A binder at this site on a DUF4314 domain-containing protein from Eubacteriales had to accommodate two kinds of surface: loops presenting aspartates and polar backbone groups, and a helical stretch mixing aromatic rings with an arginine. Variants of an antibody Fv were ranked against it. Every structure and binding verdict came from prediction, and none was measured.

Target sequence: MNANQWNYRVQYARDHYPPGTRVRLLNMPDDPQPIPPGTTGTVLAVDDAGQLLMNWDNGRALSLLPGTDSFEVISRPKAKDVQRHKGEAR

Starting Fv: VH: EVQLVESGGGLVQPGRSLRLSCTASGFILKNKIMDWVRQAPGKGLEWVAEIISLEGEVHTEYAESVKGRFTISRDDSKSIVYLQMNSLRTEDTALYYCTRASATRGEAIPVFYMMVWGKGTTVTVSS VL: DIQMTQSPSSVSASVGDRVTITCRASQSISSFLNWYQQKPGKAPKLLIYKASSLRSGVPSRFSGSGSGTDFTLTISSLQPEDFASYFCQQVFSFPFTFGGGTKVEME

Modelled complex:
């Protein structure tokens, strides 16, 4: 099992991209129907695989993959707002 | 066009050093998982090293055969991945490929695969 | 380290033949196995990821199967462009080891 790498990436993603985090997509090169570059969205949750479950502003829900997709963080939520958005990935 | 172009290979004596470069174009290097894979003449493929940059933190993994001697690094602003190879041995003789990983999306556990490969650069370590 | 034992090391085949290549992992790797094709003088290219999923653009005559320790790549009707070497790779845990390769050559 690749447990050490996955545990690190899951925990890293949860610490750095909590629910409410706003991102802008830079590049999603290998997806057949990618989110267009420049699209912004909100992180809804980080799943058990470290994937960002997304509410993209264009209405899409395609997950964002740290390590595969390029993106930038626009803003992070305050701790209070994080508690309100957590839970959909469970 | 998505491309990876390796350079910096050559003929060197054992114990010497080389730095390989991998220039990425046609995609944005930031946040991507990047690997080096080598292939000795007439032999199979051997994974060498991996690097990922996670919001200013860098994580690396190495094959046991190169640990302590090789260092993978990256400069995302220049779209370049490096492999610094120190204390070279004859068994390091190979064609060195740079690769970009991709992963399954929406899976409970992502499966990574080497989606993009460069043409390789040849390293020959000979006395 | 997880060892990948690939067989056969080579096979002579004719256009139209069914070719079967196997990989066995030294421990369970679930479906964390990829297949690559390498033509002489060229870099490898991905054919199949996650044991059985075809990369976009790969002909449907290629198929992969297996889970756990035993995996198979099948070419249902060999074409002239399929003469190449094939490698499996486990991506379950570091180091991401490759099988020794199978050379498919013209009979």
């Amino acid at each position: 099992m690749n447990a050490n790498q996955w545990n690190y990436r899951v925990q890293y993603a949860r610490d750095h991209y909590p629910p409410g985090t706003r991102v802008r997509l830079l590049n999603m090169p290998d997806d057949p129907q990618p989110i267009p570059p420049g699209t912004t969205g909100t992180v809804l949750a980080v799943d058990d695989a470290g994937q960002l479950l997304m509410n993209w502003d264009n209405g899409r829900a395609l997950s964002l993959l740290p390590g595969t997709d390029s993106f930038e963080v626009i803003s992070r939520p305050k701790a209070k707002d994080v508690q309100r958005h957590k839970g959909e990935a469970r | 066009e998505v491309q990876l172009v390796e350079s910096g290979g050559g003929l060197v004596q054992p114990g010497r050093s080389l730095r390989l470069s991998c220039t990425a174009s046609g995609f944005i290097l930031k946040n991507k998982i990047m690997d080096w894979v080598r292939q000795a003449p007439g032999k199979g493929l051997e994974w060498v090293a991996e690097i990922i940059s996670l919001e200013g933190e860098v994580h690396t993994e190495y094959a046991e055969s190169v640990k302590g001697r090789f260092t993978i690094s990256r400069d995302d602003s220049k779209s370049i991945v490096y492999l610094q190879m120190n204390s070279l041995r004859t068994e390091d003789t190979a064609l060195y490929y740079c690769t970009r990983a991709s992963a399954t999306r929406g899976e409970a556990i992502p499966v990574f695969y080497m989606m993009v490969w460069g043409k390789g650069t040849t390293v020959t370590v000979s006395s | 380290d997880i060892q990948m034992t690939q067989s056969p090391s080579s096979v002579s085949a004719s256009v139209g033949d069914r070719v079967t290549i196997t990989c066995r992992a030294s421990q369970s790797i679930s479906s964390f196995l990829n297949w690559y094709q390498q033509k002489p003088g060229k870099a490898p290219k991905l054919l199949i990821y996650k044991a059985s999923s075809l990369r976009s653009g790969v002909p449907s005559r290629f198929s992969g199967s297996g889970s756990g320790t035993d995996f198979t790549l099948t070419i249902s009707s060999l074409q002239p462009e399929d003469f190449a070497s094939y490698f499996c790779q486990q991506v379950f845990s570091f180091p991401f080891t490759f099988g020794g390769g199978t050379k498919v050559e013209m009979e």

H: and L: mark the binder's heavy and light chains, and target residues have no prefix. Numbering is sequential along each chain. Each mutation was made on the template, the best design at that point.

In trial 1, H:glutamate 55 to aspartate was predicted to match the template as a binder. The shorter CDR-H2 residue still lay against Tyr17 and traded a backbone hydrogen bond to Tyr12 for a salt bridge with Arg76, while H:Pro110 lost contact with Gln51. Gains and losses may have cancelled, and the template was unchanged.

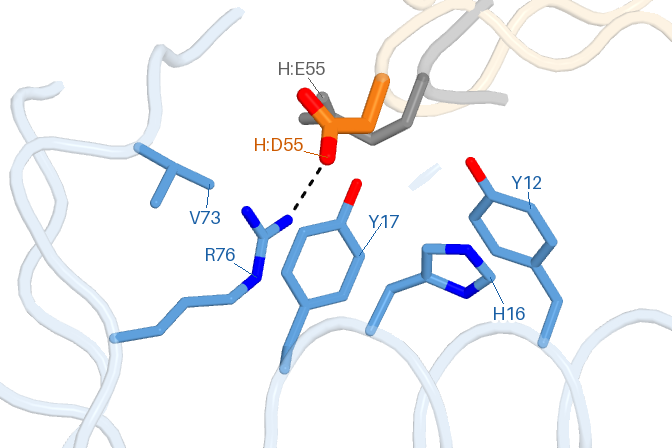
H:glutamate 55 to aspartate is shown with Tyr12, Tyr17 and Arg76, with the old side chain gray, the new one orange and target residues blue. Throughout, dashed lines are the polar contacts of just the one model drawn; the text follows the consensus of the predictions, so the two can differ.

Carrying H:asparagine 31 to leucine, the trial 2 variant was expected to attach less firmly. In CDR-H1, the asparagine had paired backbones with Gly67, touched Ser70 and hydrogen-bonded to the Phe71 backbone. A leucine side chain could not supply that last bond, a plausible cause, although the variant could not be modelled reliably.

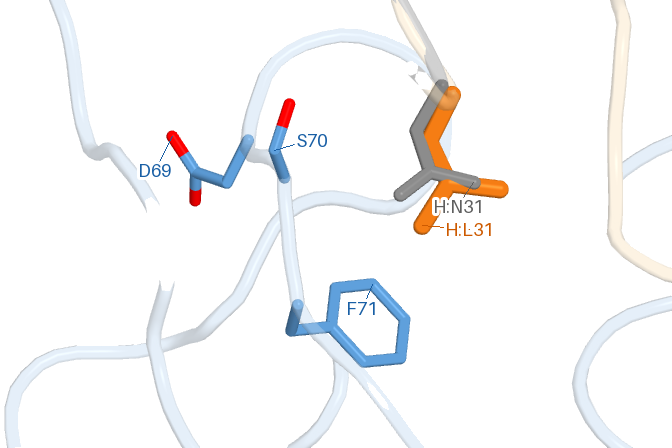
H:asparagine 31 to leucine is shown with Asp69, Ser70 and Phe71.

In trial 3, H:arginine 100 to asparagine sent predicted affinity down. This CDR-H3 arginine had rested on Pro29 and formed a salt bridge with Asp30. A short, neutral amide presumably lacked the reach and charge to replace it, but its placement was uncertain.

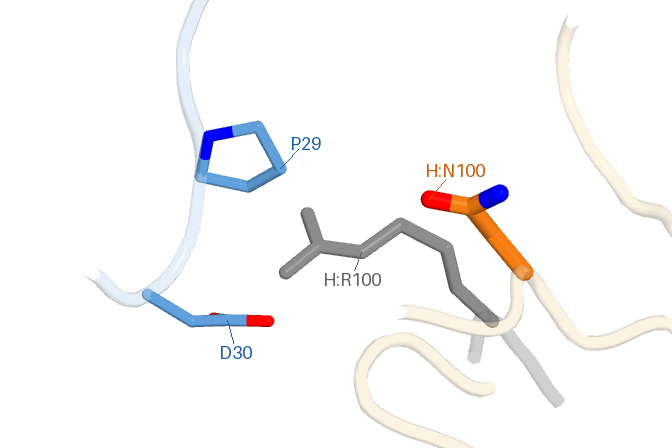
H:arginine 100 to asparagine appears beside Pro29 and Asp30.

According to the trial 4 prediction, the H:lysine 32 to tyrosine variant bound worse than the template. The CDR-H1 lysine had hydrogen-bonded to Asn27 and Ser70 while lying against Pro29 and Thr68. A rigid ring may have fitted this polar niche poorly, though no dependable structure emerged to check this.

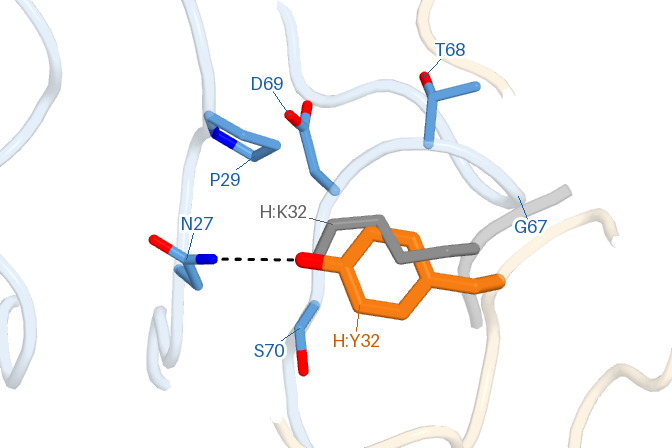
H:lysine 32 to tyrosine is drawn with Asn27, Pro29, Thr68 and Ser70.

In trial 5, H:leucine 54 to phenylalanine within CDR-H2 disfavored modelled binding. Leucine had packed against Tyr12 and hydrogen-bonded to it through its own backbone. The variant's geometry was unresolved, so contacts could not explain the decline. The starting design remained the template.

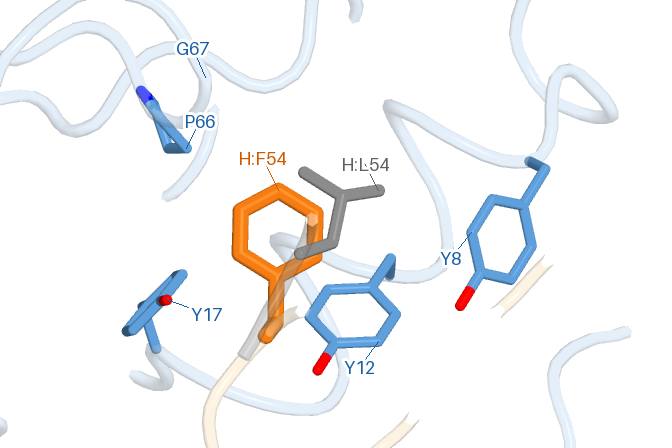
H:leucine 54 to phenylalanine appears with Tyr12, Tyr17 and Pro66.

For H:isoleucine 28 to proline in trial 6, the computed binding verdict was favorable. Proline kept the same contacts with Leu26, Asn27 and Ser70. Nearby, H:Lys30 reached Glu72, H:Lys32 bonded to the Thr68 backbone and H:Ile33 met Arg9, although H:Glu55 lost its bond to Tyr12. By restricting the backbone, the proline ring may have held CDR-H1 in a shape suited to the target. The mutation was carried forward.

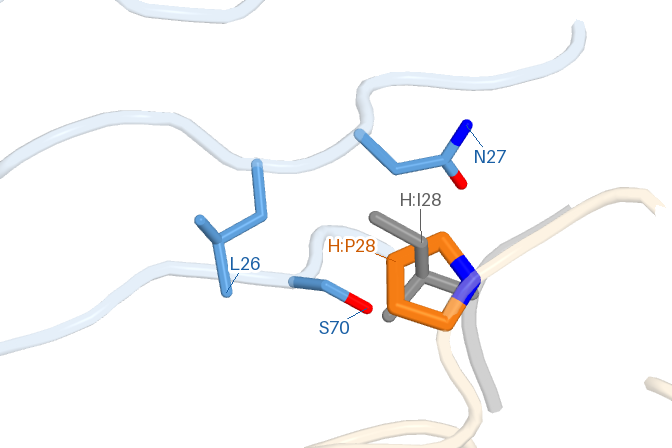
H:isoleucine 28 to proline is shown with Leu26, Asn27 and Ser70.

With H:isoleucine 109 to glutamate in trial 7, the template was outperformed in predicted binding. The CDR-H3 isoleucine had leaned on Trp6, whereas glutamate only grazed Met1. Elsewhere, H:Glu57 gained a hydrogen bond to His16. A charged group may have suited a partly solvated position, but the local contacts did not account for the gain. This variant became the template.

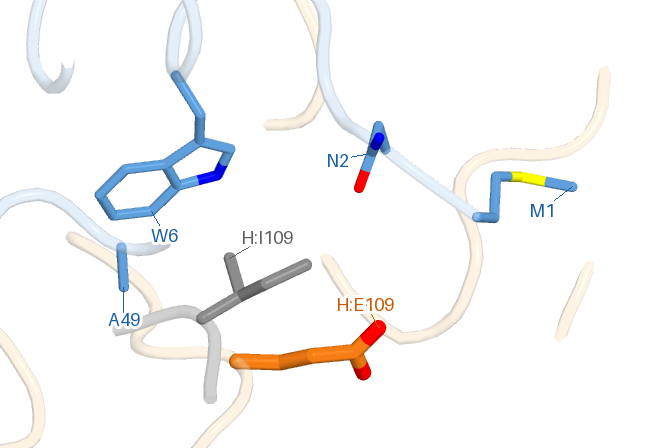
H:isoleucine 109 to glutamate is drawn with Met1, Asn2 and Trp6.

Carrying H:phenylalanine 112 to glutamine, the trial 8 variant was expected to attach more firmly. The CDR-H3 ring had packed against Trp6 and Arg9. Glutamine instead hydrogen-bonded to Arg9, and the H:Ala103 backbone gained a bond to Thr68. An amide oxygen was probably a better partner for the arginine here than a nonpolar ring. The mutation was retained.

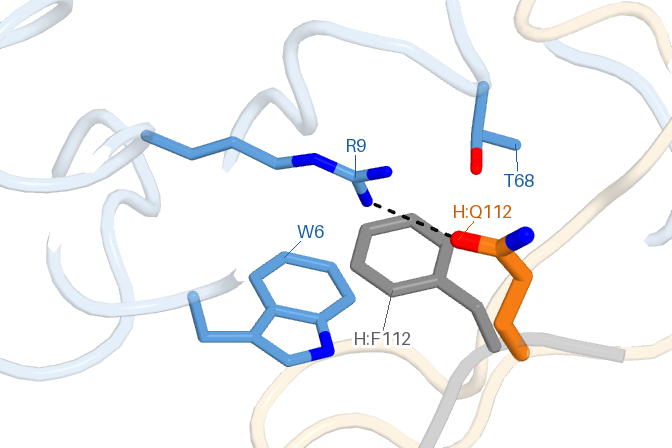
H:phenylalanine 112 to glutamine appears with Trp6, Arg9 and Thr68.

In trial 9, H:lysine 32 to glutamine sent predicted affinity sharply down. Glutamine kept the bonds to Ser70 and the Thr68 backbone but lost the Asn27 bond and the packing against Thr68. Contacts of H:Lys30 with Glu72, H:Asn31 with Ser70 and H:Pro110 with Gln51 also disappeared. The shorter, uncharged side chain apparently could not hold both sides of the niche, and lysine stayed.

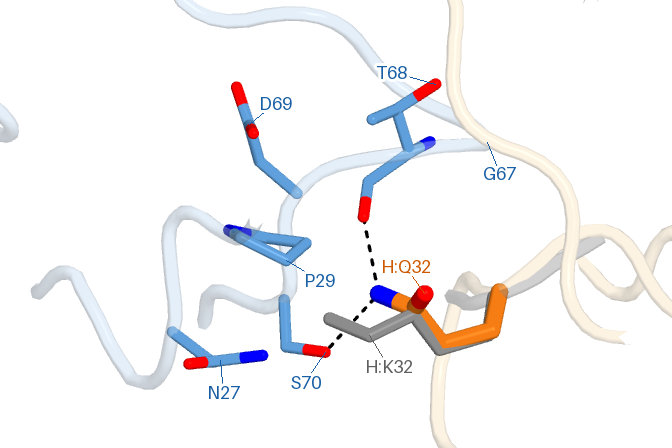
H:lysine 32 to glutamine is shown with Asn27, Thr68 and Ser70.

According to the trial 10 prediction, H:glutamate 55 to aspartate, repeated on the updated template, left binding about the same. Aspartate preserved the Arg76 salt bridge that glutamate now made, but gave up packing against His16 and Tyr17 and a hydrogen bond to Tyr17. Those contacts seemed to contribute little. Glutamate was kept.

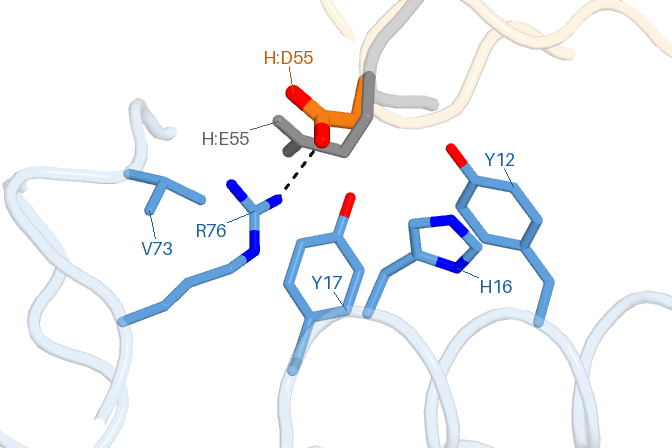
H:glutamate 55 to aspartate is drawn with His16, Tyr17 and Arg76.

In trial 11, H:isoleucine 52 to leucine within CDR-H2 favored modelled binding. Isoleucine had sat against Gly67, whereas leucine only brushed Gly67 and Tyr8. The contacts offered no clear explanation, although moving the side-chain branch away from the backbone might have eased crowding. Leucine entered the template.

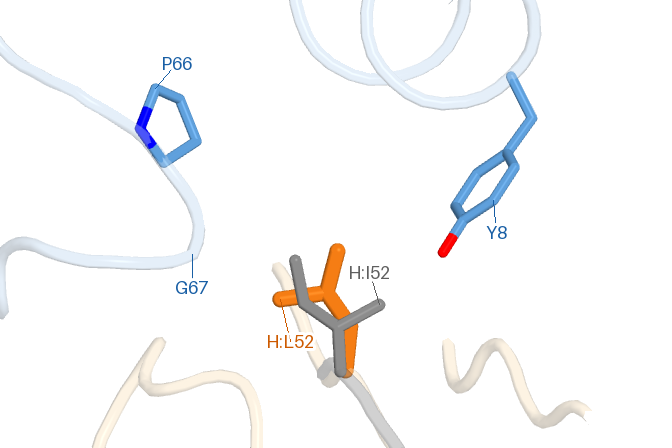
H:isoleucine 52 to leucine appears with Tyr8, Pro66 and Gly67.

For H:lysine 32 to arginine in trial 12, the computed binding verdict was strongly unfavorable. Arginine retained the charge and the bonds to Asn27, Ser70 and Thr68, yet no longer touched Pro29. H:Lys30 lost its Ser70 bond and Glu72 contact, and H:Asn31 came away from Ser70. Together with the tyrosine and glutamine results, this suggested that seating CDR-H1 depended on lysine's particular length and slim shape.

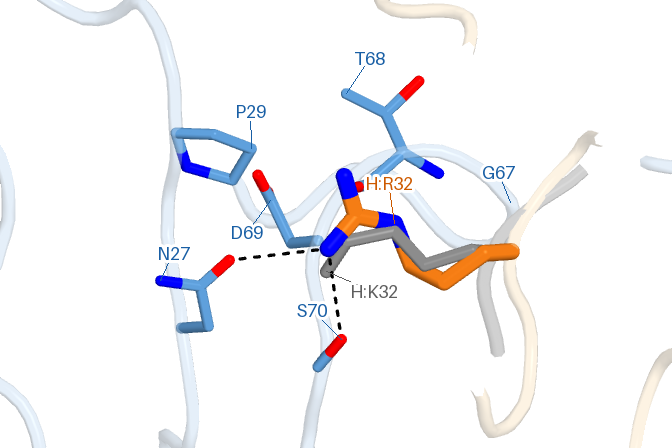
H:lysine 32 to arginine is shown with Asn27, Pro29, Thr68 and Ser70.

With H:asparagine 31 to phenylalanine in trial 13, the template remained the better predicted binder. The residue still paired with Gly67 and packed against Phe71, but lost the Phe71 hydrogen bond and the Ser70 contact. H:Lys30 picked up a bond to the Phe71 backbone and H:Ser102 packed against Asp30. These gains apparently fell short, as H:Glu50 also lost its Arg9 salt bridge, H:Lys30 left Glu72 and H:Leu54 left Pro66.

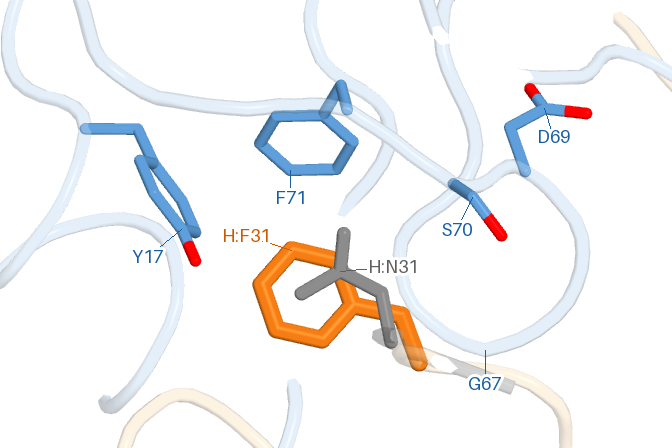
H:asparagine 31 to phenylalanine is drawn with Gly67, Ser70 and Phe71.

Carrying H:histidine 59 to tryptophan, the trial 14 variant was expected to attach about as firmly as the template. Both rings lay against Tyr8 and Tyr12, so the extra bulk in CDR-H2 found no new partner. H:Ser102 gained packing against Asp30, while H:Glu55 left His16 and H:Gln112 lost its Arg9 bond. The mutation was not adopted.

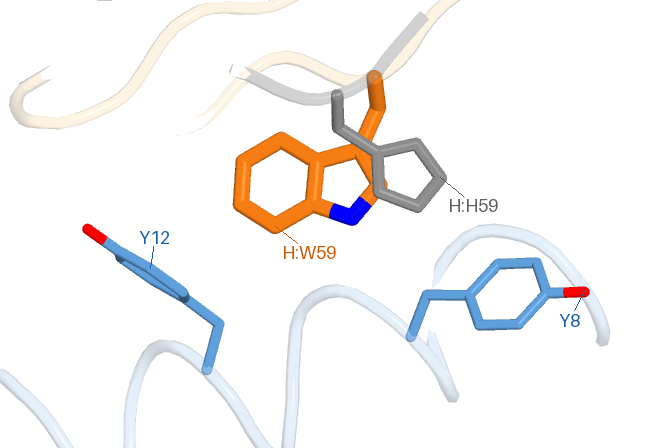
H:histidine 59 to tryptophan appears beside Tyr8 and Tyr12.

In trial 15, H:asparagine 31 to isoleucine lowered predicted affinity greatly. Isoleucine touched Pro66 and Phe71 but lost the Ser70 contact and the bonds to both Phe71 and Gly67. H:Leu54 left Pro66, and H:Glu55 exchanged its His16 contact and Tyr17 bond for a backbone bond to Tyr12. All three nonpolar replacements lacked asparagine's amide, and isoleucine's branching near the backbone may additionally have disrupted the Gly67 pairing.

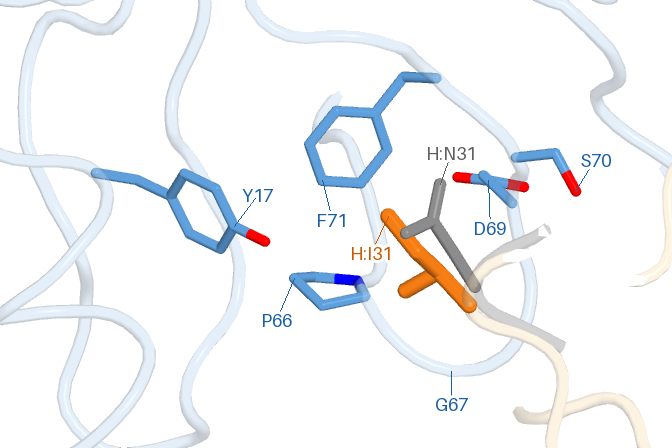
H:asparagine 31 to isoleucine is shown with Pro66, Gly67, Ser70 and Phe71.

The trial 11 variant ranked best overall, with predicted binding far better than that of the start. It combined H:isoleucine 28 to proline, H:isoleucine 52 to leucine, H:isoleucine 109 to glutamate and H:phenylalanine 112 to glutamine.

Final Fv: VH: EVQLVESGGGLVQPGRSLRLSCTASGFPLKNKIMDWVRQAPGKGLEWVAEILSLEGEVHTEYAESVKGRFTISRDDSKSIVYLQMNSLRTEDTALYYCTRASATRGEAEPVQYMMVWGKGTTVTVSS VL: DIQMTQSPSSVSASVGDRVTITCRASQSISSFLNWYQQKPGKAPKLLIYKASSLRSGVPSRFSGSGSGTDFTLTISSLQPEDFASYFCQQVFSFPFTFGGGTKVEME

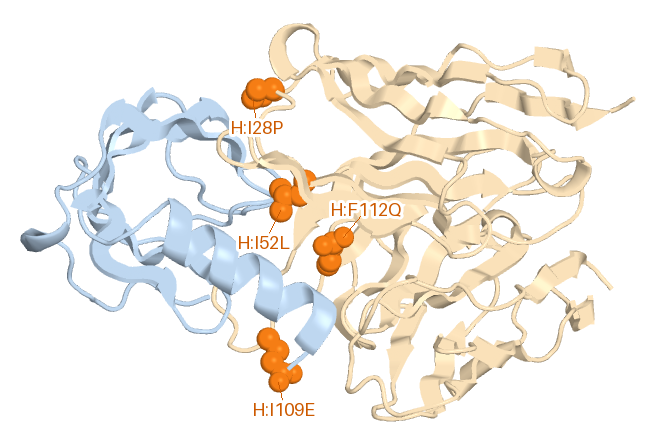
The final complex is shown with the target pale blue, the binder pale orange and side chains differing from the start as orange spheres.

The predictions favored a closely fitted polar interface carried by the heavy chain, with L:Phe92 and L:Ser93 only touching the target's N-terminal end. Against Asn27 and the stretch from Gly67 to Phe71, they preferred a rigid H:Pro28, the small amide of H:Asn31 and the slender cation of H:Lys32. The target's aspartates were met by arginines: H:Arg100 at Asp30, and H:Arg105, which was never varied, at Asp31 and Asp69.

Toward the helical side, the predictions favored a hydrogen-bond acceptor for Arg9 in H:Gln112, glutamate over isoleucine at H:109, and leucines at H:52 and H:54. Either acid served at H:55, and either histidine or tryptophan at H:59. They argued against nonpolar side chains at H:31, phenylalanine at H:54, a short neutral residue at H:100, and even a charge-conserving replacement of H:Lys32.